Target, the SRPBCC domain-containing protein from Betaproteobacteria: MHQRITLNVGYDQPQEAWDAVMAAYRAMPGWIESDDMPHWFGTESDERYVMASVEPSGIVLEGKMEAFEWEHWVADLCTRLSIVLGRPVGDAES

Starting nanobody, numbered sequentially: EVQLVESGGGLVQPGRSLTLSCAASGFISDSYVVGWYRQAPGKQRELVAAIYDRIILAIDSVRGRFTISRDNAKNSIYLQMNSLRPEDTALYYCARSEEGSLYPSAFRYWGQGTQVTVSS

A model of the two together, with the target as the first chain:
């Protein structure tokens, strides 16, 4: 139920890269428009949600979701990020 | 020249909360990366959290406990610190970069710091 992945998008990116990442985030299913950090489907108090942050090692996605749904949602985001950043984006540990 | 002045530090017991504030004399719009660093005695200054637009960076040891925010109308940056631990004891600095990079070496403007001490 608890899910987490770090993507190979390091924190040392130029402004246009972060703007493109935000656009991809907003295009993903479940996007919640707010002033908070990026969230999809719900918030941390809910039984189903995704949120995004950044660590020195890369973009961190974490939340609560069924494993099959999580894998497809993450794959979709990685595809979108690969397109907008012009390079392969995926699990930082692969 | 941008001036940054931190406030809100103090002595608190473990498990308590503090809110740090950083007042800026220059603009701190969404176009700037702003962040909080800390330095414990005898340690190197380390990044705690940074924000650009809605992209939030936080180090592992504070994720879920500390929240960085920005109020452009008040020209201020905040760090909400919950569930404080003795290892959070440090001098906390506010910083601003001229670029969108979250990389620490890009920060050009620093405050003088505000002390946070977490002790029984």
């Amino acid at each position: 139920m608890h899910q987490r992945i770090t993507l190979n998008v390091g924190y040392d990116q130029p402004q246009e890269a972060w703007d493109a990442v935000m656009a991809a985030y907003r295009a993903m299913p479940g996007w919640i428009e707010s002033d908070d950090m990026p969230h999809w489907f719900g918030t941390e108090s809910d039984e189903r949600y995704v949120m995004a942050s950044v660590e020195p090692s890369g973009i961190v996605l974490e939340g609560k979701m069924e494993a099959f749904e999580w894998e497809h949602w993450v794959a979709d985001l990685c595809t979108r990020l690969s397109i907008v950043l012009g390079r392969p984006v995926g699990d930082a540990e692969s | 020249e941008v001036q940054l002045v931190e406030s809100g530090g103090g002595l608190v017991q473990p498990g308590r909360s503090l809110t740090l504030s950083c007042a800026a004399s220059g603009f701190i719009s969404d176009s700037y990366v702003v962040g909080w660093y800390r330095q414990a005695p005898g340690k190197q200054r380390e990044l705690v959290a940074a924000i650009y637009d809605r992209i939030i960076l936080a180090i592992d040891s504070v994720r879920g406990r500390f929240t960085i925010s920005r109020d452009n109308a008040k020209n201020s940056i905040y760090l909400q610190m919950n569930s404080l631990r003795p290892e959070d004891t440090a001098l906390y600095y506010c910083a601003r970069s001229e670029e969108g990079s979250l990389y620490p070496s890009a920060f050009r403007y620093w405050g003088q710091g505000t002390q946070v001490t977490v002790s029984s």

Structures and binding effects are computed, not measured, and reflect a prediction model's judgement of each interface.

## Mutant 1

Problem: What follows from changing the binder's isoleucine 56 to valine (CDR2) and glutamate 99 to aspartate (CDR3)?

Solution: Predicted affinity rises, making this the incumbent, or running best. Unlike the start, it docks convincingly: Val56 lies against target Met37 and pairs backbones with target Val54, while Asp99 grazes target Gln15. Either shortening could be responsible.

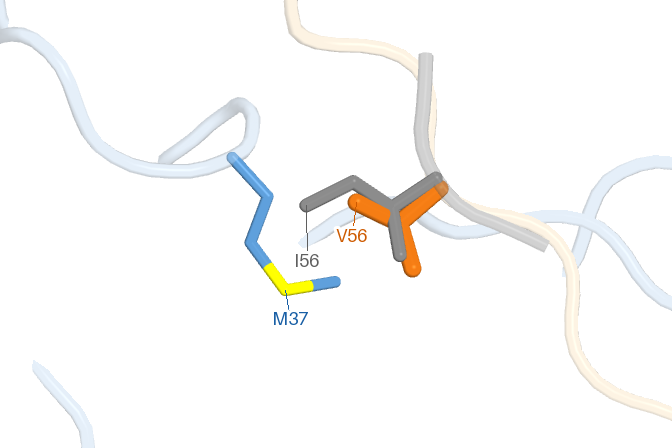
Isoleucine 56 (gray) to valine (orange), with target Met37 (blue). Throughout, dashed lines are the polar contacts of just the one model drawn; the text counts only contacts that most of the models share.

## Mutant 2

Problem: What about tyrosine 52 to leucine and valine 56 to tryptophan, both in CDR2?

Solution: This is a far poorer predicted binder, with no reliable placement. Leucine cannot reproduce Tyr52's hydrogen bond to target Asp19, and tryptophan may crowd target Met37.

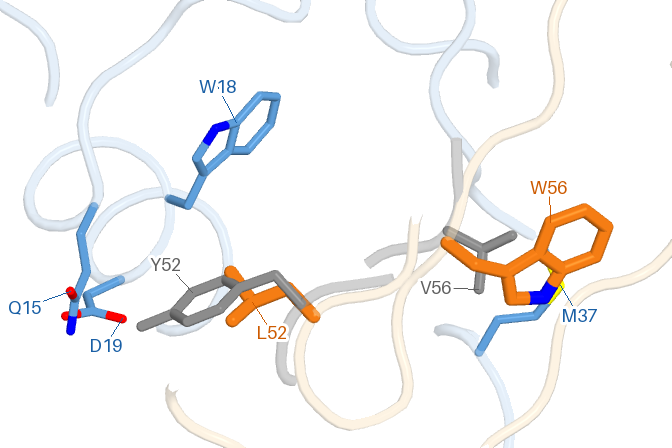
Leu52 and Trp56 overlaid on the incumbent's pose, with target Trp18, Asp19 and Met37.

## Mutant 3

Problem: How does glycine 100 to isoleucine fare in CDR3?

Solution: Predicted affinity falls sharply, and docking becomes uncertain. Gly100 only brushes target Gln15 and Trp18, so its value may be smallness or flexibility.

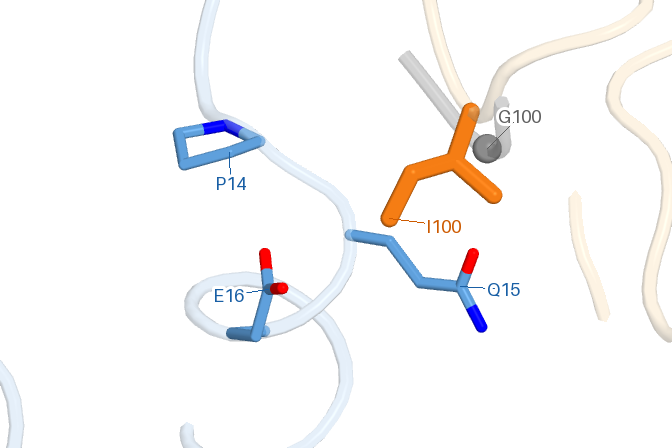
Ile100 overlaid on the incumbent's pose, with target Pro14, Gln15 and Glu16.

## Mutant 4

Problem: And tyrosine 52 to histidine with aspartate 53 to glutamate?

Solution: The mutant is a much poorer predicted binder, lacking a dependable pose. Tyr52 rests on the target's helical Gln15 and Trp18, whereas Asp53 hardly reaches target Met22 and Arg26. Losing tyrosine may matter more, but neither replacement is isolated.

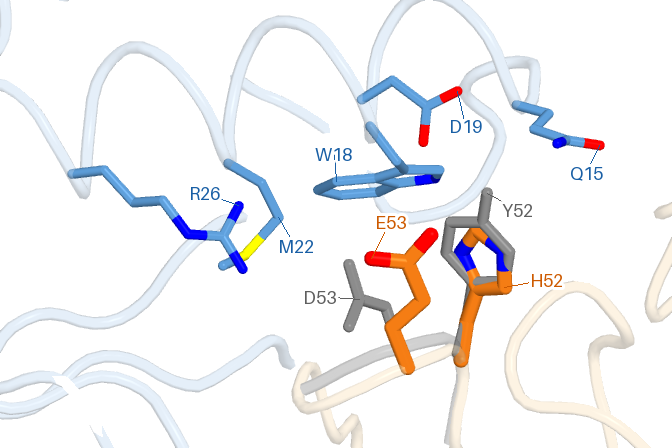
His52 and Glu53 overlaid on the incumbent's pose, with target Gln15, Trp18, Met22 and Arg26.

## Mutant 5

Problem: What do arginine 54 to glycine and leucine 57 to methionine do in CDR2?

Solution: Predicted affinity falls steeply, leaving no trustworthy pose. In the incumbent, Arg54 contacts target Met22 and Trp31 and forms a salt bridge with target Glu33, which glycine cannot do. Methionine may also disturb Leu57's fit against target Tyr11 and Val54.

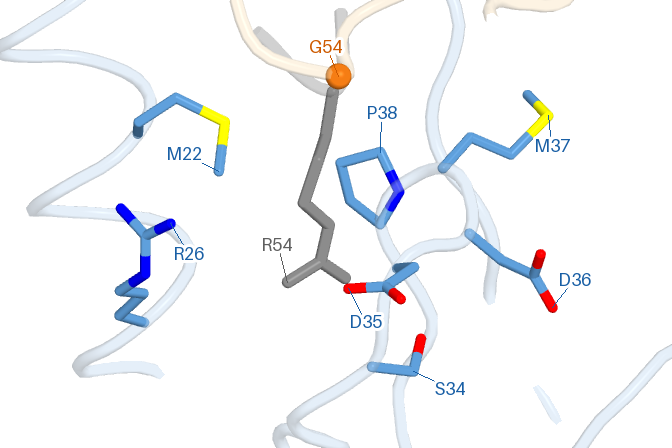
Gly54 overlaid on the incumbent's pose, with target Met22, Arg26 and Ser34 through Pro38.

## Mutant 6

Problem: How about valine 56 to serine with CDR3's leucine 102 to phenylalanine?

Solution: This is a far poorer predicted binder, of uncertain placement. Polar serine probably suits target Met37 less than valine does, and phenylalanine may not fit where Leu102 meets target Tyr11 and Trp18.

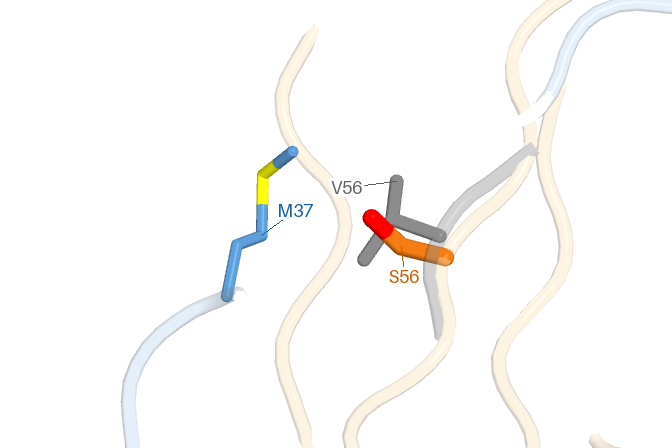
Valine 56 to serine, with target Met37.

## Mutant 7

Problem: What comes of tyrosine 52 to tryptophan and leucine 57 to valine?

Solution: Predicted affinity falls heavily, and no clear pose emerges. The larger ring may spoil the hydrogen bond to target Asp19, while valine may fall short of target Tyr11 and Val54.

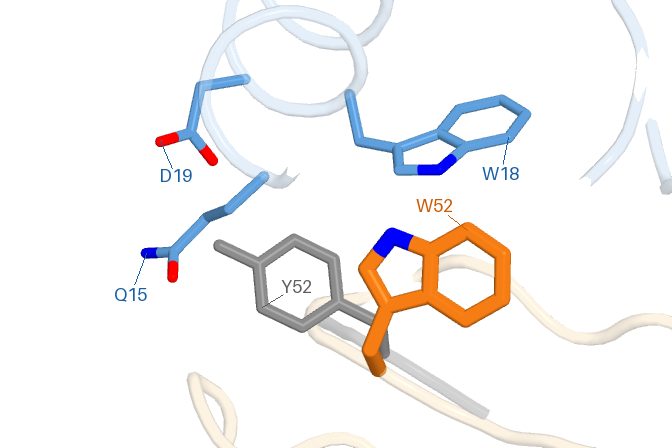
Trp52 overlaid on the incumbent's pose, with target Gln15, Trp18 and Asp19.

## Mutant 8

Problem: How does alanine 58 to tyrosine fare in CDR2?

Solution: It is a far better predicted binder and becomes the incumbent. Position 58 keeps its backbone hydrogen bond with target Val54. Binder Arg54 gains contact with target Asp35, and binder Val56 with target Ser53. Framework Arg63 trades a salt bridge with target Glu62 for a hydrogen bond to target Val54's backbone. Tyrosine may therefore act indirectly, settling CDR2 against the target strand.

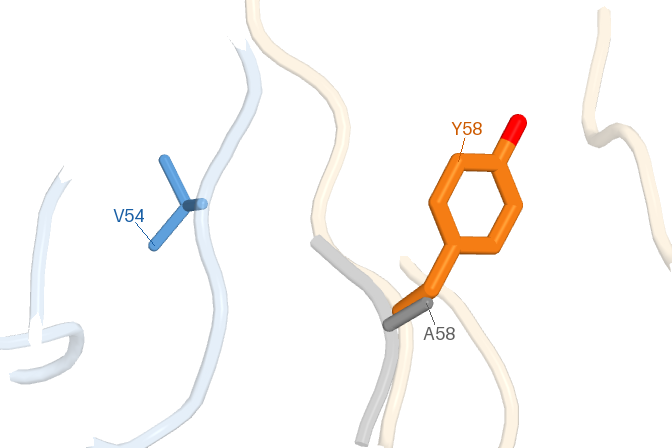
Alanine 58 to tyrosine, with target Val54.

## Mutant 9

Problem: What does serine 101 to proline do in CDR3?

Solution: Predicted affinity falls sharply, with docking unresolved. Ser101 merely skims target Gln13, so proline's backbone constraint is a likelier cause than lost contact.

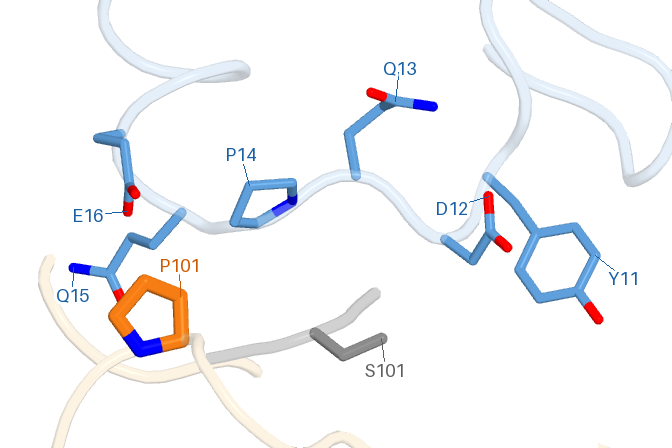
Pro101 overlaid on the incumbent's pose, with target Tyr11 through Glu16.

## Mutant 10

Problem: And arginine 54 to lysine with leucine 102 to glutamate?

Solution: The result is a much poorer predicted binder without a credible pose. Lysine keeps the charge but may miss arginine's hydrogen bonds to target Ser34 and Asp36. Glutamate brings charge where leucine covers target Trp18, probably a poor match.

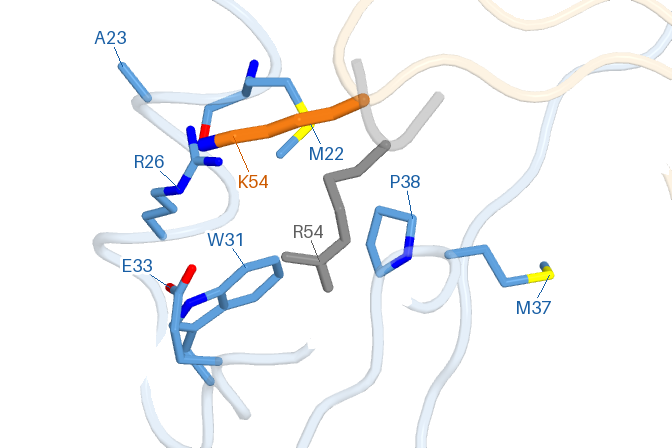
Lys54 overlaid on the incumbent's pose, with target Met22, Trp31, Glu33 and Pro38.

## Mutant 11

Problem: What follows from isoleucine 28 to leucine (CDR1) and tyrosine 103 to glycine (CDR3)?

Solution: Predicted affinity is essentially unchanged, so the incumbent stays. Neither residue at position 28 steadily touches the target. Tyr103's packing against target Tyr11 is lost, but binder Leu47 and Leu102 gain contacts there, perhaps compensating.

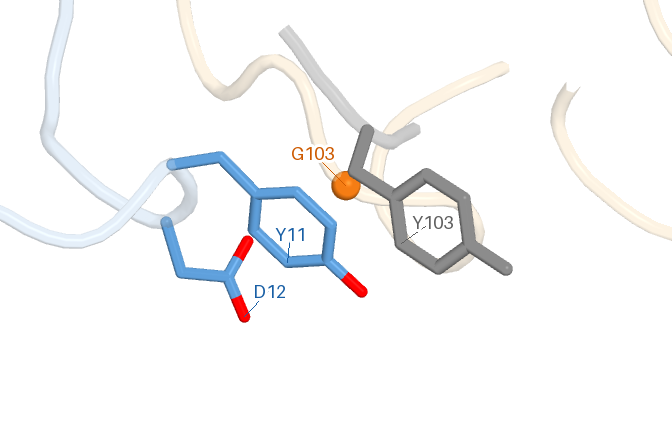
Tyrosine 103 to glycine, with target Tyr11 and Asp12.

## Mutant 12

Problem: What about tyrosine 52 to leucine and tyrosine 103 to leucine?

Solution: Predicted affinity falls steeply, and placement becomes unreliable. Since Tyr103 appears dispensable, the likelier cause is losing Tyr52's hydrogen bonds to target Gln15 and Asp19 and its fit against target Trp18.

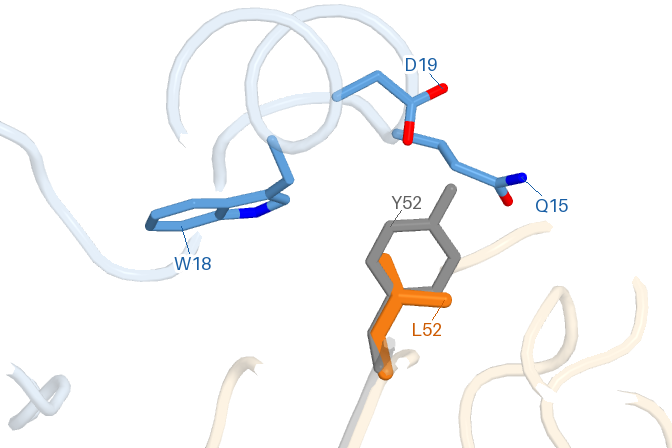
Leu52 overlaid on the incumbent's pose, with target Gln15, Trp18 and Asp19.

## Mutant 13

Problem: How do valine 56 to isoleucine and tyrosine 58 to arginine fare?

Solution: They give a far poorer predicted binder. Both positions keep their backbone bonds to target Val54, but binder Arg63 loses its hydrogen bonds to target Ser53 and Val54, returning to target Glu62. This partly reverses the shift seen with Tyr58, though Ile56 may contribute.

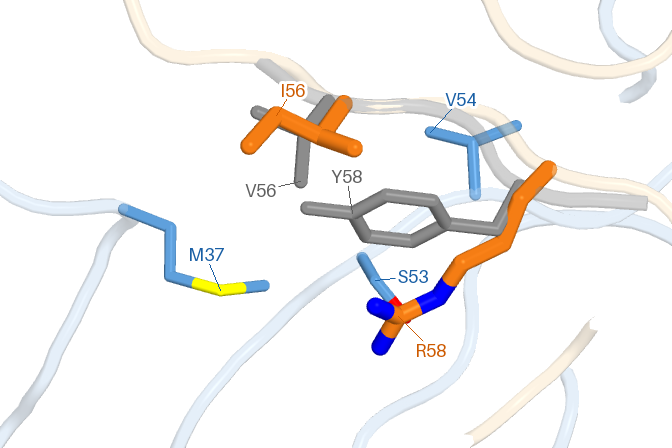
Replacements Ile56 and Arg58, with target Met37, Ser53 and Val54.

## Mutant 14

Problem: What comes of tyrosine 52 to histidine with leucine 102 to methionine?

Solution: Predicted affinity falls. His52 still touches target Gln15 but lacks tyrosine's hydrogen bonds, and Met102 leans on target Tyr11. Both positions lose their packing against target Trp18, plausibly adding to the cost.

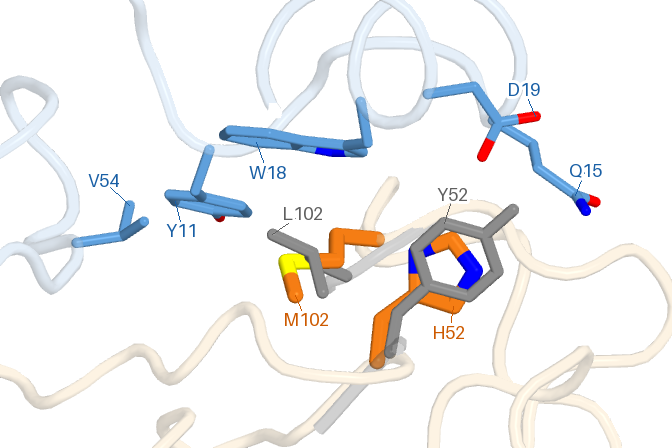
Replacements His52 and Met102, with target Tyr11, Gln15, Trp18 and Asp19.

## Mutant 15

Problem: What does valine 33 to alanine do in CDR1?

Solution: Predicted affinity rises, giving a new incumbent. Neither side chain steadily contacts the target, so the effect is presumably indirect. Binder Gly100 gains a backbone hydrogen bond to target Gln15, while binder Val56 loses contact with target Ser53.

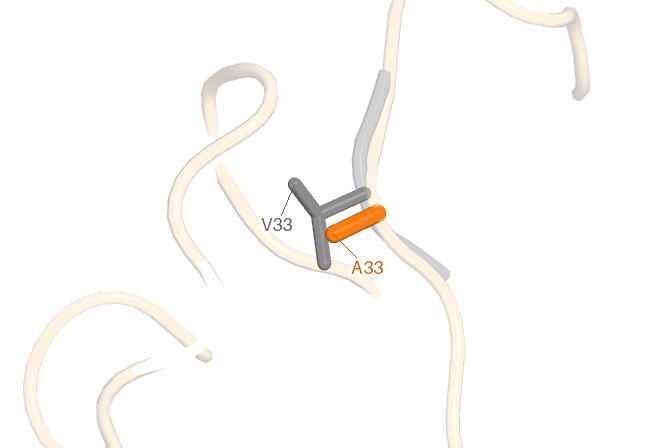
Valine 33 to alanine, with no target residue near enough to draw.

## Mutant 16

Problem: And serine 97 to alanine with tyrosine 103 to asparagine, both in CDR3?

Solution: This is a better predicted binder and takes over as incumbent. Position 97 makes no lasting target contact either way, and Asn103 only grazes target Tyr11 and Asp12, where tyrosine rested against the latter. Binder Leu57 gains contact with target Glu55, but the contacts do not clearly explain the improvement.

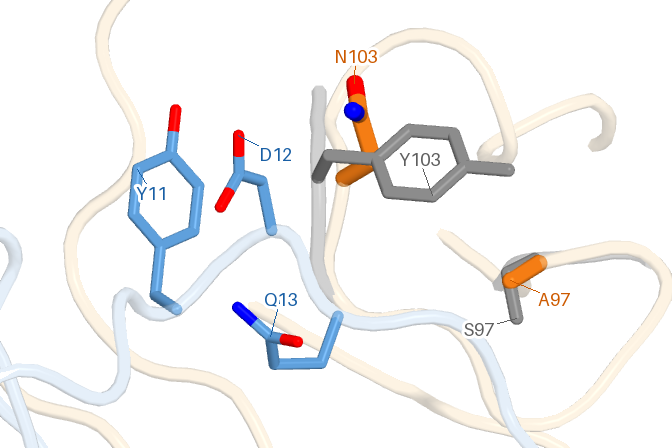
Replacements Ala97 and Asn103, with target Tyr11, Asp12 and Gln13.

## Mutant 17

Problem: How does arginine 54 to asparagine fare?

Solution: Predicted affinity falls. Asn54 still touches target Met22 and Pro38 and hydrogen-bonds to the target backbone at Ser34, adding Asp36. It loses contact with target Asp35, suggesting that arginine's reach or charge suits this acidic loop.

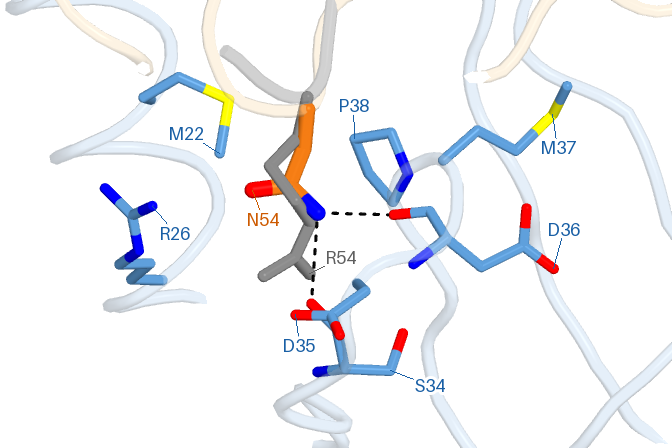
Arginine 54 to asparagine, with target Met22 and Ser34 through Pro38.

## What this target wants

Mutant 16 is best overall, a far better predicted binder than the start. It carries the replacements Ala33, Val56, Tyr58, Ala97, Asp99 and Asn103.

Its sequence: EVQLVESGGGLVQPGRSLTLSCAASGFISDSYAVGWYRQAPGKQRELVAAIYDRIVLYIDSVRGRFTISRDNAKNSIYLQMNSLRPEDTALYYCARAEDGSLNPSAFRYWGQGTQVTVSS

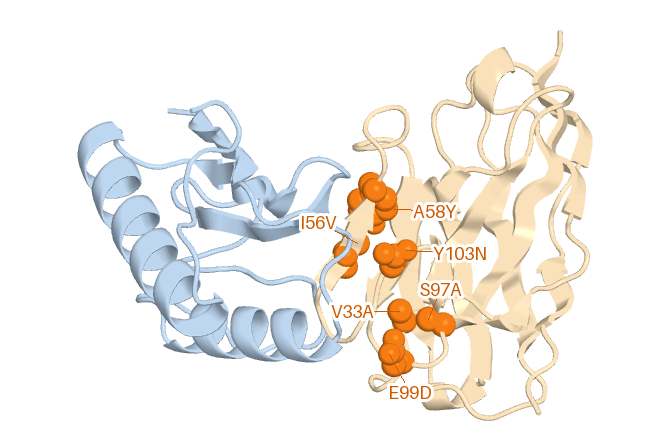
The final complex, with the target pale blue, the binder pale orange and side chains differing from the start as orange spheres.

The predictions favor an interface carried by CDR2. Binder position 52 prefers tyrosine, offering a ring to target Trp18 and a hydrogen bond to target Asp19. Position 54 prefers arginine beside the acidic loop, while Ile55 covers target Trp18 and Met22. Compact Val56, hydrophobic Leu57 and aromatic Tyr58 line the target strand at Val54, supported by framework Arg63.

In CDR3, they favor Gly100, Leu102 against target Trp18, and Pro104 against target Tyr11. Binder position 103 needs no ring, and position 33 does better with alanine than valine. They disfavor bulky isoleucine at 100, proline at 101 and shortening Arg54. Replacing Tyr52, Val56, Leu57 or Leu102 also looks unfavorable, although that evidence comes only from paired replacements.